Mutating a nanobody against a Sphingomonas DUF2218 protein

The target is a DUF2218 domain-containing protein from Sphingomonas.

Target sequence: MTNQCEGRVATASASRYLQQLCKHWSRRFAVEFDAATGRVPFDNGAVLELTAHDDSLALVLSVPTDGNDDRMRGVVEEHLNRFAFREAPLPFEWQEWKVNGHD

Starting nanobody, numbered sequentially along the chain: QVQLQESGGGLVQAGGSLRLSCAASGTSIRFQWAGWYRQAPGKERELVAGIDDDGDAGYADSVKSRFTISRDNAKNTVYLQMNSLKPEDTAVYYCAADDPGLLDTLYWGQGTQVTVSS

Predicted complex (target, then binder):
Amino acid sequence: MTNQCEGRVATASASRYLQQLCKHWSRRFAVEFDAATGRVPFDNGAVLELTAHDDSLALVLSVPTDGNDDRMRGVVEEHLNRFAFREAPLPFEWQEWKVNGHD
Amino acid sequence: QVQLQESGGGLVQAGGSLRLSCAASGTSIRFQWAGWYRQAPGKERELVAGIDDDGDAGYADSVKSRFTISRDNAKNTVYLQMNSLKPEDTAVYYCAADDPGLLDTLYWGQGTQVTVSS
Repeated sequence: MTNQCEGRVATASASRYLQQLCKHWSRRFAVEFDAATGRVPFDNGAVLELTAHDDSLALVLSVPTDGNDDRMRGVVEEHLNRFAFREAPLPFEWQEWKVNGHD
Repeated sequence: QVQLQESGGGLVQAGGSLRLSCAASGTSIRFQWAGWYRQAPGKERELVAGIDDDGDAGYADSVKSRFTISRDNAKNTVYLQMNSLKPEDTAVYYCAADDPGLLDTLYWGQGTQVTVSS
């Protein structure tokens, strides 16, 4: 069972941030990415998926139902804000968490 | 355990230069991101420069063009070259580094004082 949260960040630099973040985590996790999409499977069962658009970065964060929802979302925000330091704080817009009871 | 130690701080007149160093020690040190923060009395700690392992660097507007962050992986050291210093740059400067294997942890140095007199 996982909880899933969709997010979006308005930015003209979505592809740059996607690649920086994916490269950062690829040293530890089995990350797959290109200039437009990325998938980061963390070792705690959480998965971050990223899609770069011309004017935004789309995020889908899936977290096991173990109480780490807010923690993992904070991890994503902190890392993106550091790489995007020039325009931080980024304007994150997150949807409500949804339970994926069939995962 | 990783330890970060800053050095190079001191007293300097306005218009002068200082170079800060941040030496990392520990068993295995592979920082993807490193940065310099500063904290003036009565103010919150602020990030002034950051650098990733590709050498892509970002700066706060207040220090842009005057400060340069760099890294020397062979020495496991991160530098902050501070030129054209102003009294407003007076603060304790802290080195921080991000460990890719730790999701929400920064390593922090103890800080080095920079004082710019007018």

Nothing here rests on binding measurements; every structure and every effect is a computed prediction.

1. For the P100V variant, the interface is predicted to bind worse than that of the starting design. The binder's P100, in CDR3, rests against H24 on a target helix, whereas valine loses that contact and only grazes the target's R28. Proline's ring both offers a compact nonpolar surface and restricts the backbone, and valine probably cannot reproduce that combination. The starting design remains the running best.

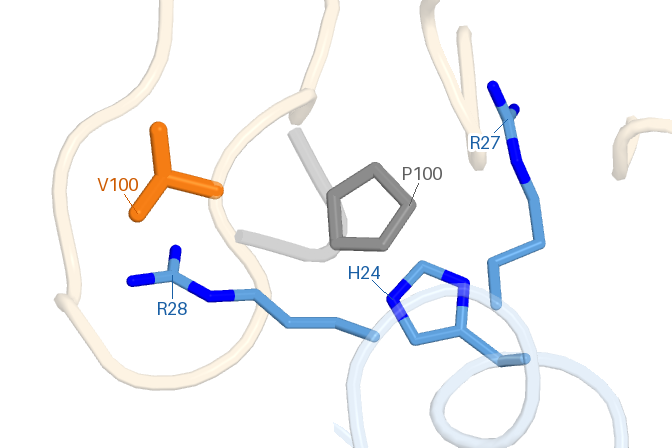
P100V near the target's H24, R27 and R28, with the old side chain in gray, the new one in orange and target residues in blue. Only one of the repeated predictions is pictured each time, with dashes for its possible hydrogen bonds; only those that persist from model to model count as bonds in the text.

2. Compared with the running best, the binder carrying D98Y/P100E/L103N shows a large loss of predicted affinity. All three positions are in CDR3. D98 hydrogen-bonds to the target's H24 and H79 and forms a salt bridge with its R82, P100 leans on H24, and L103 nestles among the target's F29, F42, M72 and V75. The variant cannot be placed on the target with confidence, so its new contacts are unknown. Losing a charged anchor, a rigid ring and a hydrophobic plug could each hurt, but their effects cannot be separated here.

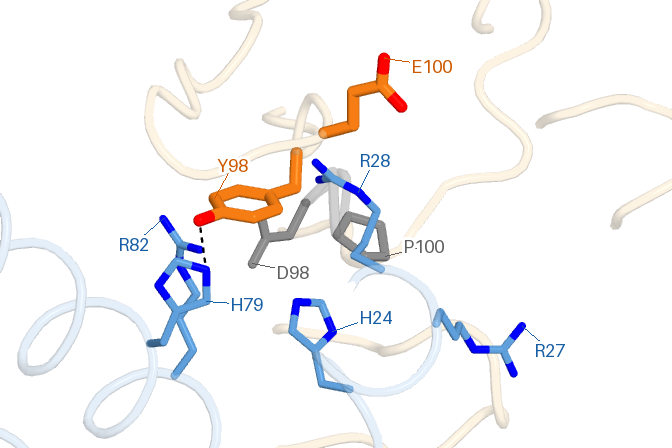
D98Y and P100E, shown with the target's H24, R27, R28, H79 and R82.

3. D56G/D98E/L106F: predicted binding deteriorates sharply versus the running best. In the starting design, D56 in CDR2 hydrogen-bonds to the target's Q20, and L106 in CDR3 lies against the target's R82, which also pairs with the binder's D98. Glycine removes a hydrogen-bonding side chain, phenylalanine adds bulk, and glutamate keeps the charge but extends it by one carbon. No reliable bound structure emerges, and no single mutation can be blamed.

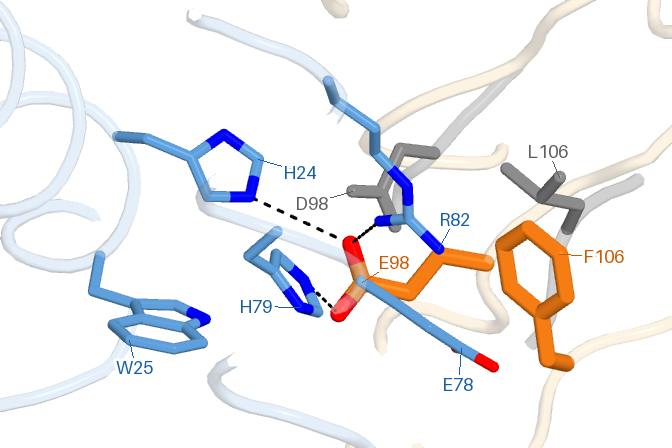
D98E and L106F, shown with the target's H24, W25, E78, H79 and R82.

4. Introduced into the running best, R30Y/D98Y/D104S produces a large loss in predicted binding. The binder's R30, in CDR1, only brushes the target's R27, but D104 in CDR3 forms a salt bridge with the target's R71 and touches its V75. Together with D98Y, the serine leaves CDR3 without the two carboxylates that meet target arginines. That is a plausible cause, though the model finds no convincing placement in which to check it.

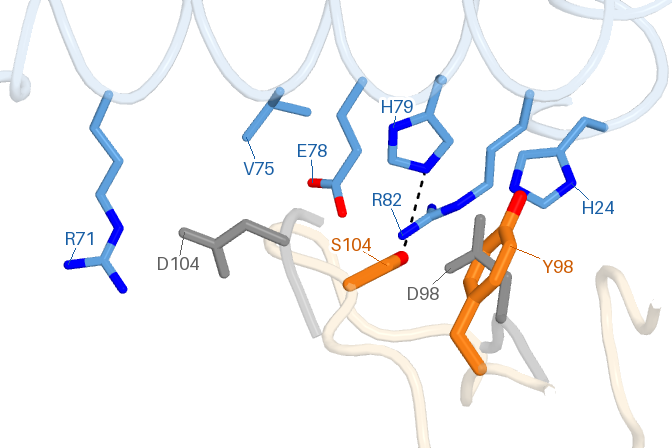
D98Y and D104S, shown with the target's H24, R71, V75, H79 and R82.

5. For the Q32F variant, the interface is predicted to bind far better. Q32, in the binder's CDR1, lies against the target's H24 and R27, yet the phenylalanine makes no lasting contact with the target. The gains appear elsewhere: the binder's F31 settles against R27, its D54 forms a salt bridge with the same arginine, and its D61 pairs with the target's R86. Meanwhile, the binder's D52 loses a hydrogen bond to the target's Q20. The benefit therefore looks indirect, perhaps because the aromatic ring reshapes CDR1 and adjusts how the nanobody sits. Q32F is carried forward in the new running best.

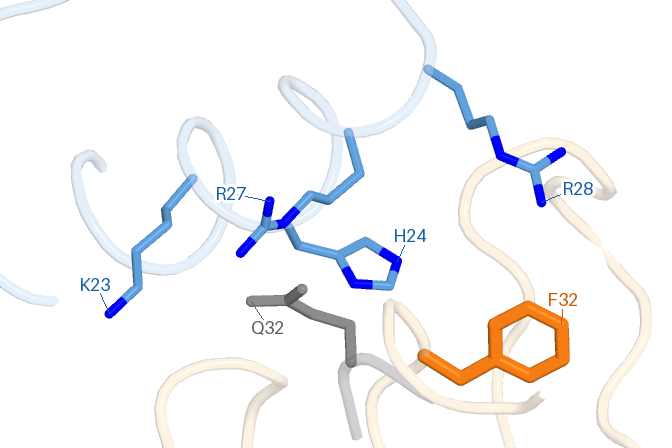
Q32F, shown with the target's K23, H24, R27 and R28.

6. Compared with the running best, the binder carrying A34M shows essentially no change in predicted affinity. Neither alanine nor methionine at this CDR1 position has a steady contact with the target. The nanobody seems to accommodate the longer side chain without consequence for the interface, and the mutation is not kept at this step.

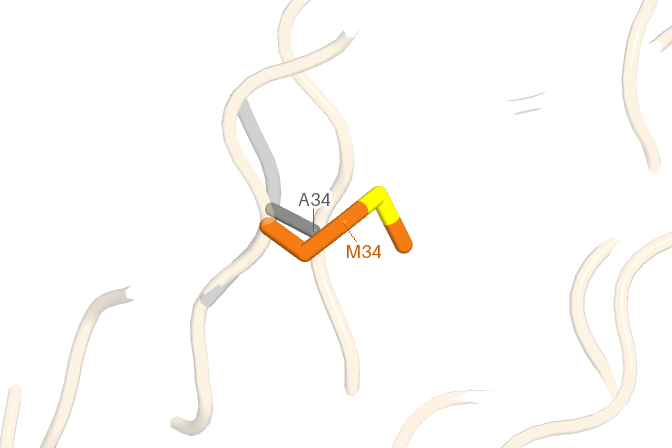
A34M, with no target residue close enough to be drawn.

7. P100G: predicted binding deteriorates sharply versus the running best. In the Q32F background, the binder's proline touches the target's H24, R27 and R28, and with glycine there is no trustworthy model of the complex. Glycine both removes the contact surface and frees the backbone. As with valine, the result suggests that CDR3 depends on the ring's shape, its stiffness or both.

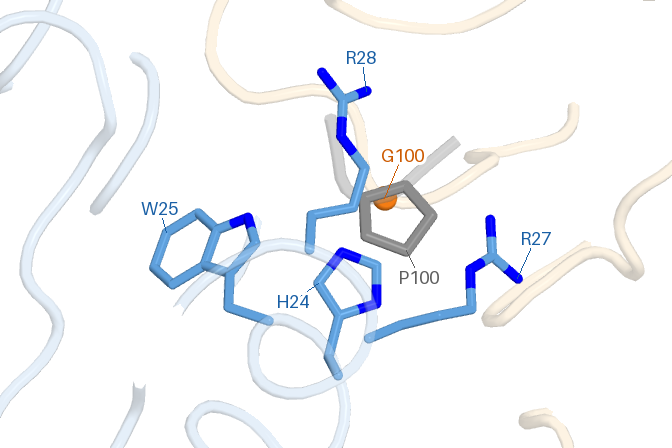
P100G, shown with the target's H24, W25, R27 and R28.

8. Introduced into the running best, D53S produces a gain in predicted binding. This CDR2 position trades a salt bridge with the target's R27 for a hydrogen bond to the same residue. Giving up a charge pair may sound costly, but the binder's R30 also stops sitting close to R27, which eases an encounter between two positive charges. A small hydroxyl may satisfy the target arginine while letting the neighboring side chains arrange themselves more comfortably. The running best becomes Q32F/D53S.

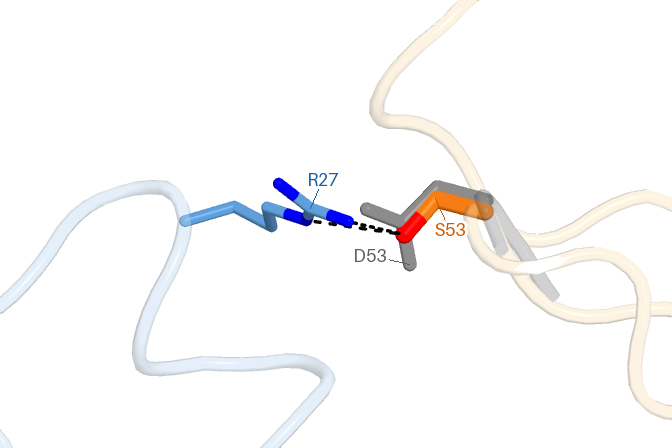
D53S, shown with the target's R27.

9. For the D52E variant, the interface is predicted to bind about as well as the running best. The aspartate, in the binder's CDR2, forms a salt bridge with the target's K23. The longer glutamate keeps it, adds a hydrogen bond to the target's Q20 and touches the target's F83. However, the binder's D54 loses its salt bridge with the target's R27, so the gains and the loss may cancel. The running best is unchanged.

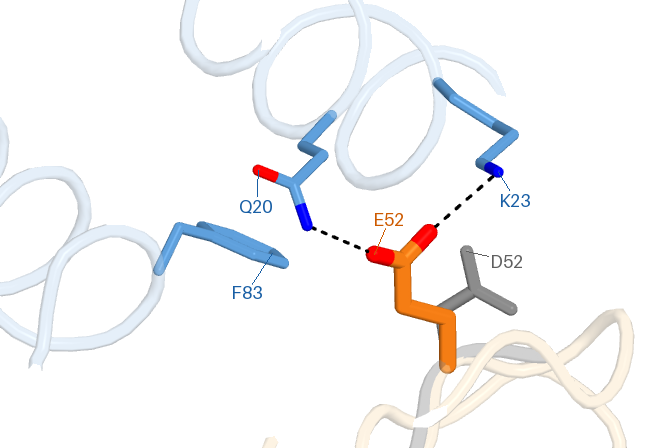
D52E, shown with the target's Q20, K23 and F83.

10. Compared with the running best, the binder carrying S53I shows a loss of predicted affinity. Isoleucine can lie against the target's R27 but cannot hydrogen-bond to it as serine does, and the binder's D54 loses its salt bridge with that arginine too. Taken with the aspartate result, this suggests that position 53 is best served by a small, neutral, polar side chain. Serine stays.

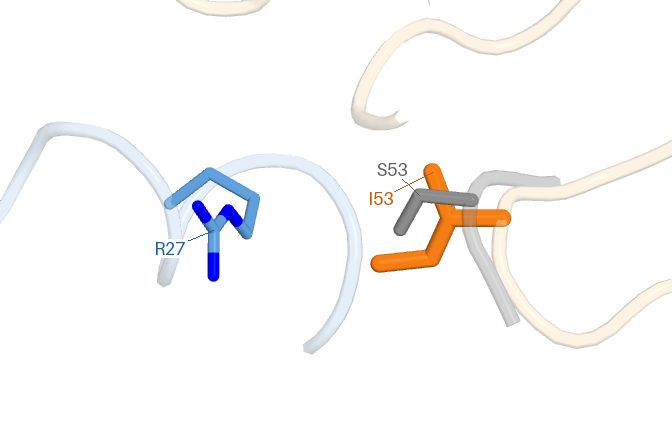
S53I, shown with the target's R27.

11. T105Y: predicted binding holds steady versus the running best. Although it lies in CDR3 next to the binder's D104, T105 makes no sustained contact with the target, and neither does tyrosine. The aromatic ring apparently finds nothing to engage, and threonine is retained.

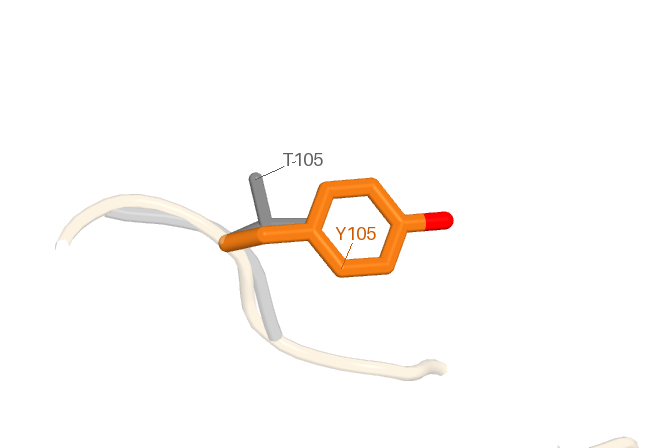
T105Y, with no target residue near enough to appear.

12. Introduced into the running best, F31D/A34M/D52E produces a gain in predicted binding. In CDR1, D31 keeps the phenylalanine's contact with the target's R27 and adds a salt bridge to it, while M34 stays off the interface. E52 again pairs with the target's K23 and reaches its Q20 and F83, and the binder's D54 again lets go of R27. One reading is that D31 supplies the charge partner that R27 lacks with D52E alone. A34M and D52E each made little difference singly, but F31D is not tested by itself, so the gain belongs to the combination. All three mutations join the running best.

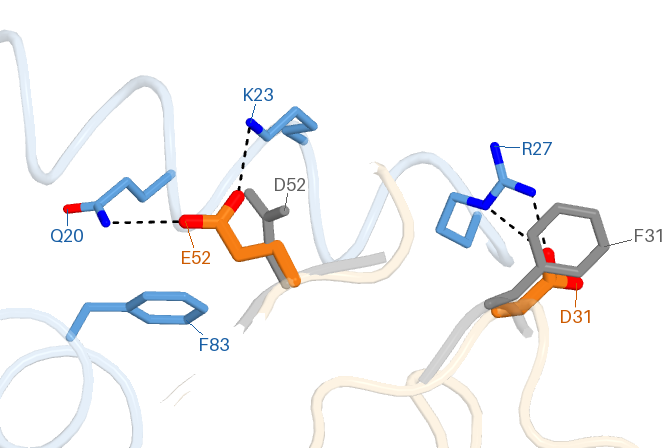
D52E and F31D, shown with the target's Q20, K23, R27 and F83.

13. For the D98L variant, the interface is predicted to bind worse. Leucine still touches the target's H24 and H79, but it gives up the aspartate's hydrogen bonds to both and its salt bridge with the target's R82. A new backbone hydrogen bond from the binder's P100 to the target's W25 does not appear to compensate. With position 98 changed alone, the result suggests that this site needs the carboxylate's polar interactions as well as something to fill the space. Aspartate is kept.

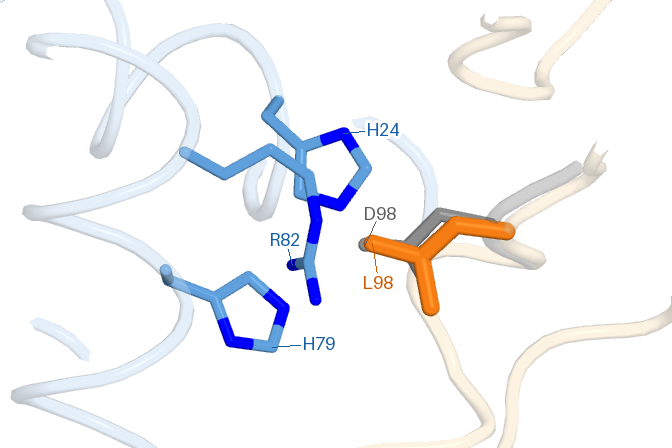
D98L, shown with the target's H24, H79 and R82.

14. Compared with the running best, the binder carrying Y59M shows no appreciable change in predicted affinity. Tyrosine and methionine at this CDR2 position both merely skim F85 and R86 in a target loop. Such a peripheral contact probably cares little whether the side chain is aromatic or flexible, and the tyrosine remains.

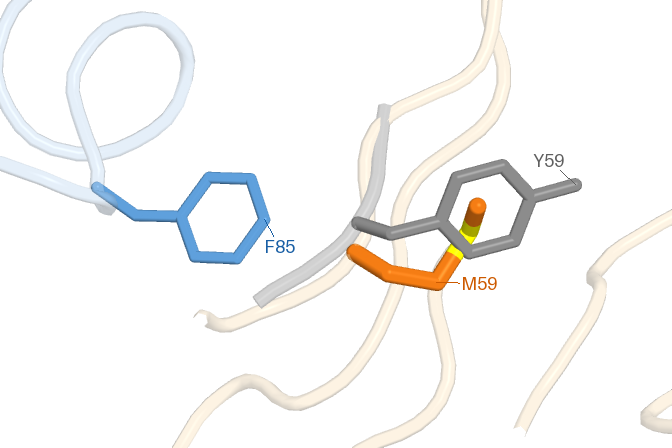
Y59M, shown with the target's F85.

15. D54E/D98T/L106D: predicted binding deteriorates sharply versus the running best. The binder's D54 forms a salt bridge with the target's K23, D98 holds the target's H24, H79 and R82, and L106 now only brushes the target's E78 and R82. Threonine removes the charge at position 98, and an aspartate at 106 could be repelled by E78. These are only possibilities, since the variant has no dependable bound structure and all three changes arrive together.

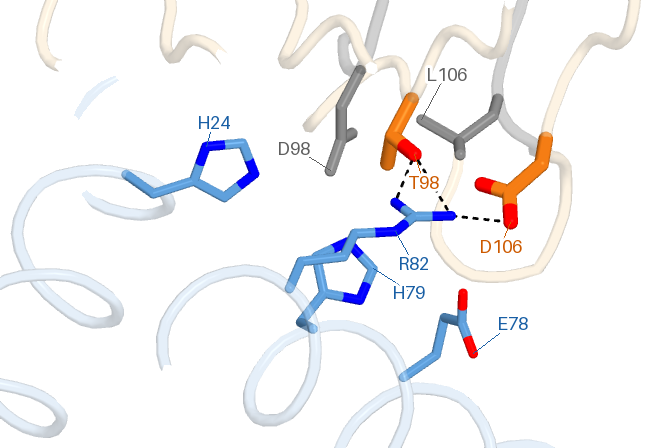
D98T and L106D, shown with the target's H24, E78, H79 and R82.

16. Introduced into the running best, P100Y produces a large loss in predicted binding. Tyrosine keeps contact with the target's H24 and R27 but not R28, and the wider interface shifts. The binder's L47, A60 and L102 gain contacts with the target's R82, F85 and F42, respectively. At the same time, the binder's W33 leaves the target's F83, and E52 loses its bonds to the target's Q20 and K23. Like valine and glycine, tyrosine seems unable to preserve the fit that proline provides, so proline stays.

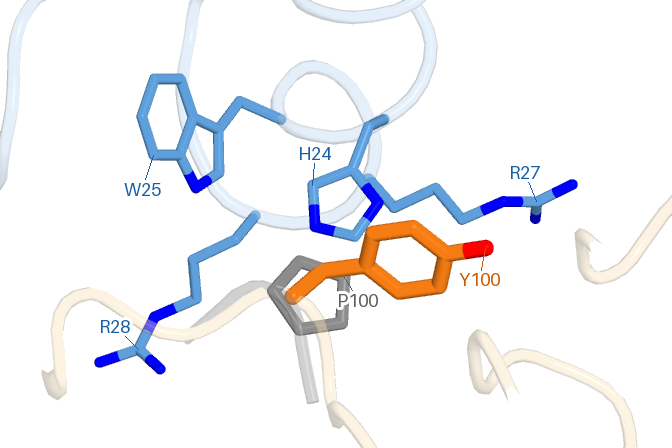
P100Y, shown with the target's H24, W25, R27 and R28.

17. For the T105K variant, the interface is predicted to bind much as before. Like threonine and tyrosine, lysine has no steady contact with the target. The binder's nearby L103 picks up a contact with the target's W25, but this brings no evident benefit, and the mutation is not adopted.

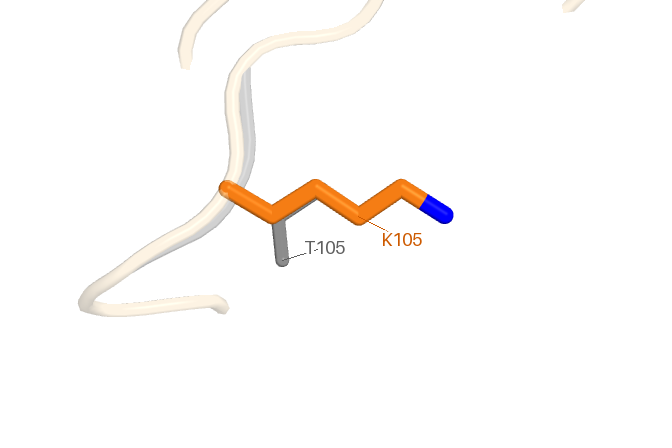
T105K, with no target residue within drawing range.

The overall best design is the one from variant 12, which carries F31D/Q32F/A34M/D52E/D53S. It is predicted to bind far better than the starting nanobody, and its interface is modelled with confidence.

Final sequence: QVQLQESGGGLVQAGGSLRLSCAASGTSIRDFWMGWYRQAPGKERELVAGIESDGDAGYADSVKSRFTISRDNAKNTVYLQMNSLKPEDTAVYYCAADDPGLLDTLYWGQGTQVTVSS

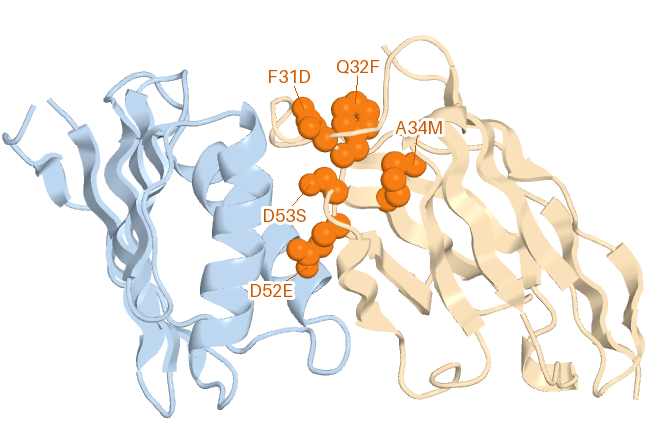
The whole final complex, with the target in pale blue, the binder in pale orange and the side chains that differ from the start as orange spheres.

The predictions favor a binder that meets this target's positively charged helical surface with well-placed acids. D98 in CDR3 has the clearest support, linking the target's H24, H79 and R82. In the final model, the binder's D31 pairs with the target's R27, its E52, D54 and D56 gather around the target's K23, and its D104 pairs with the target's R71. An acid is not always the best choice, however: at binder position 53, a serine hydrogen-bonded to R27 is preferred to both aspartate and isoleucine.

The predictions also favor proline at binder position 100, against the target's H24, R27 and R28, and phenylalanine at position 32, which seems to help indirectly. Nonpolar contacts complete the interface, with the binder's L103 among the target's F29, F42, M72 and V75, its W33 on the target's R82 and F83, and its framework L47 on the target's F85. These three look worth preserving, although none is mutated alone.

Binder positions 34, 59 and 105 tolerate the substitutions tried, with little predicted effect. The changes to avoid, on these predictions, are replacing P100, stripping the carboxylate from position 98 and putting a bulky nonpolar side chain at position 53.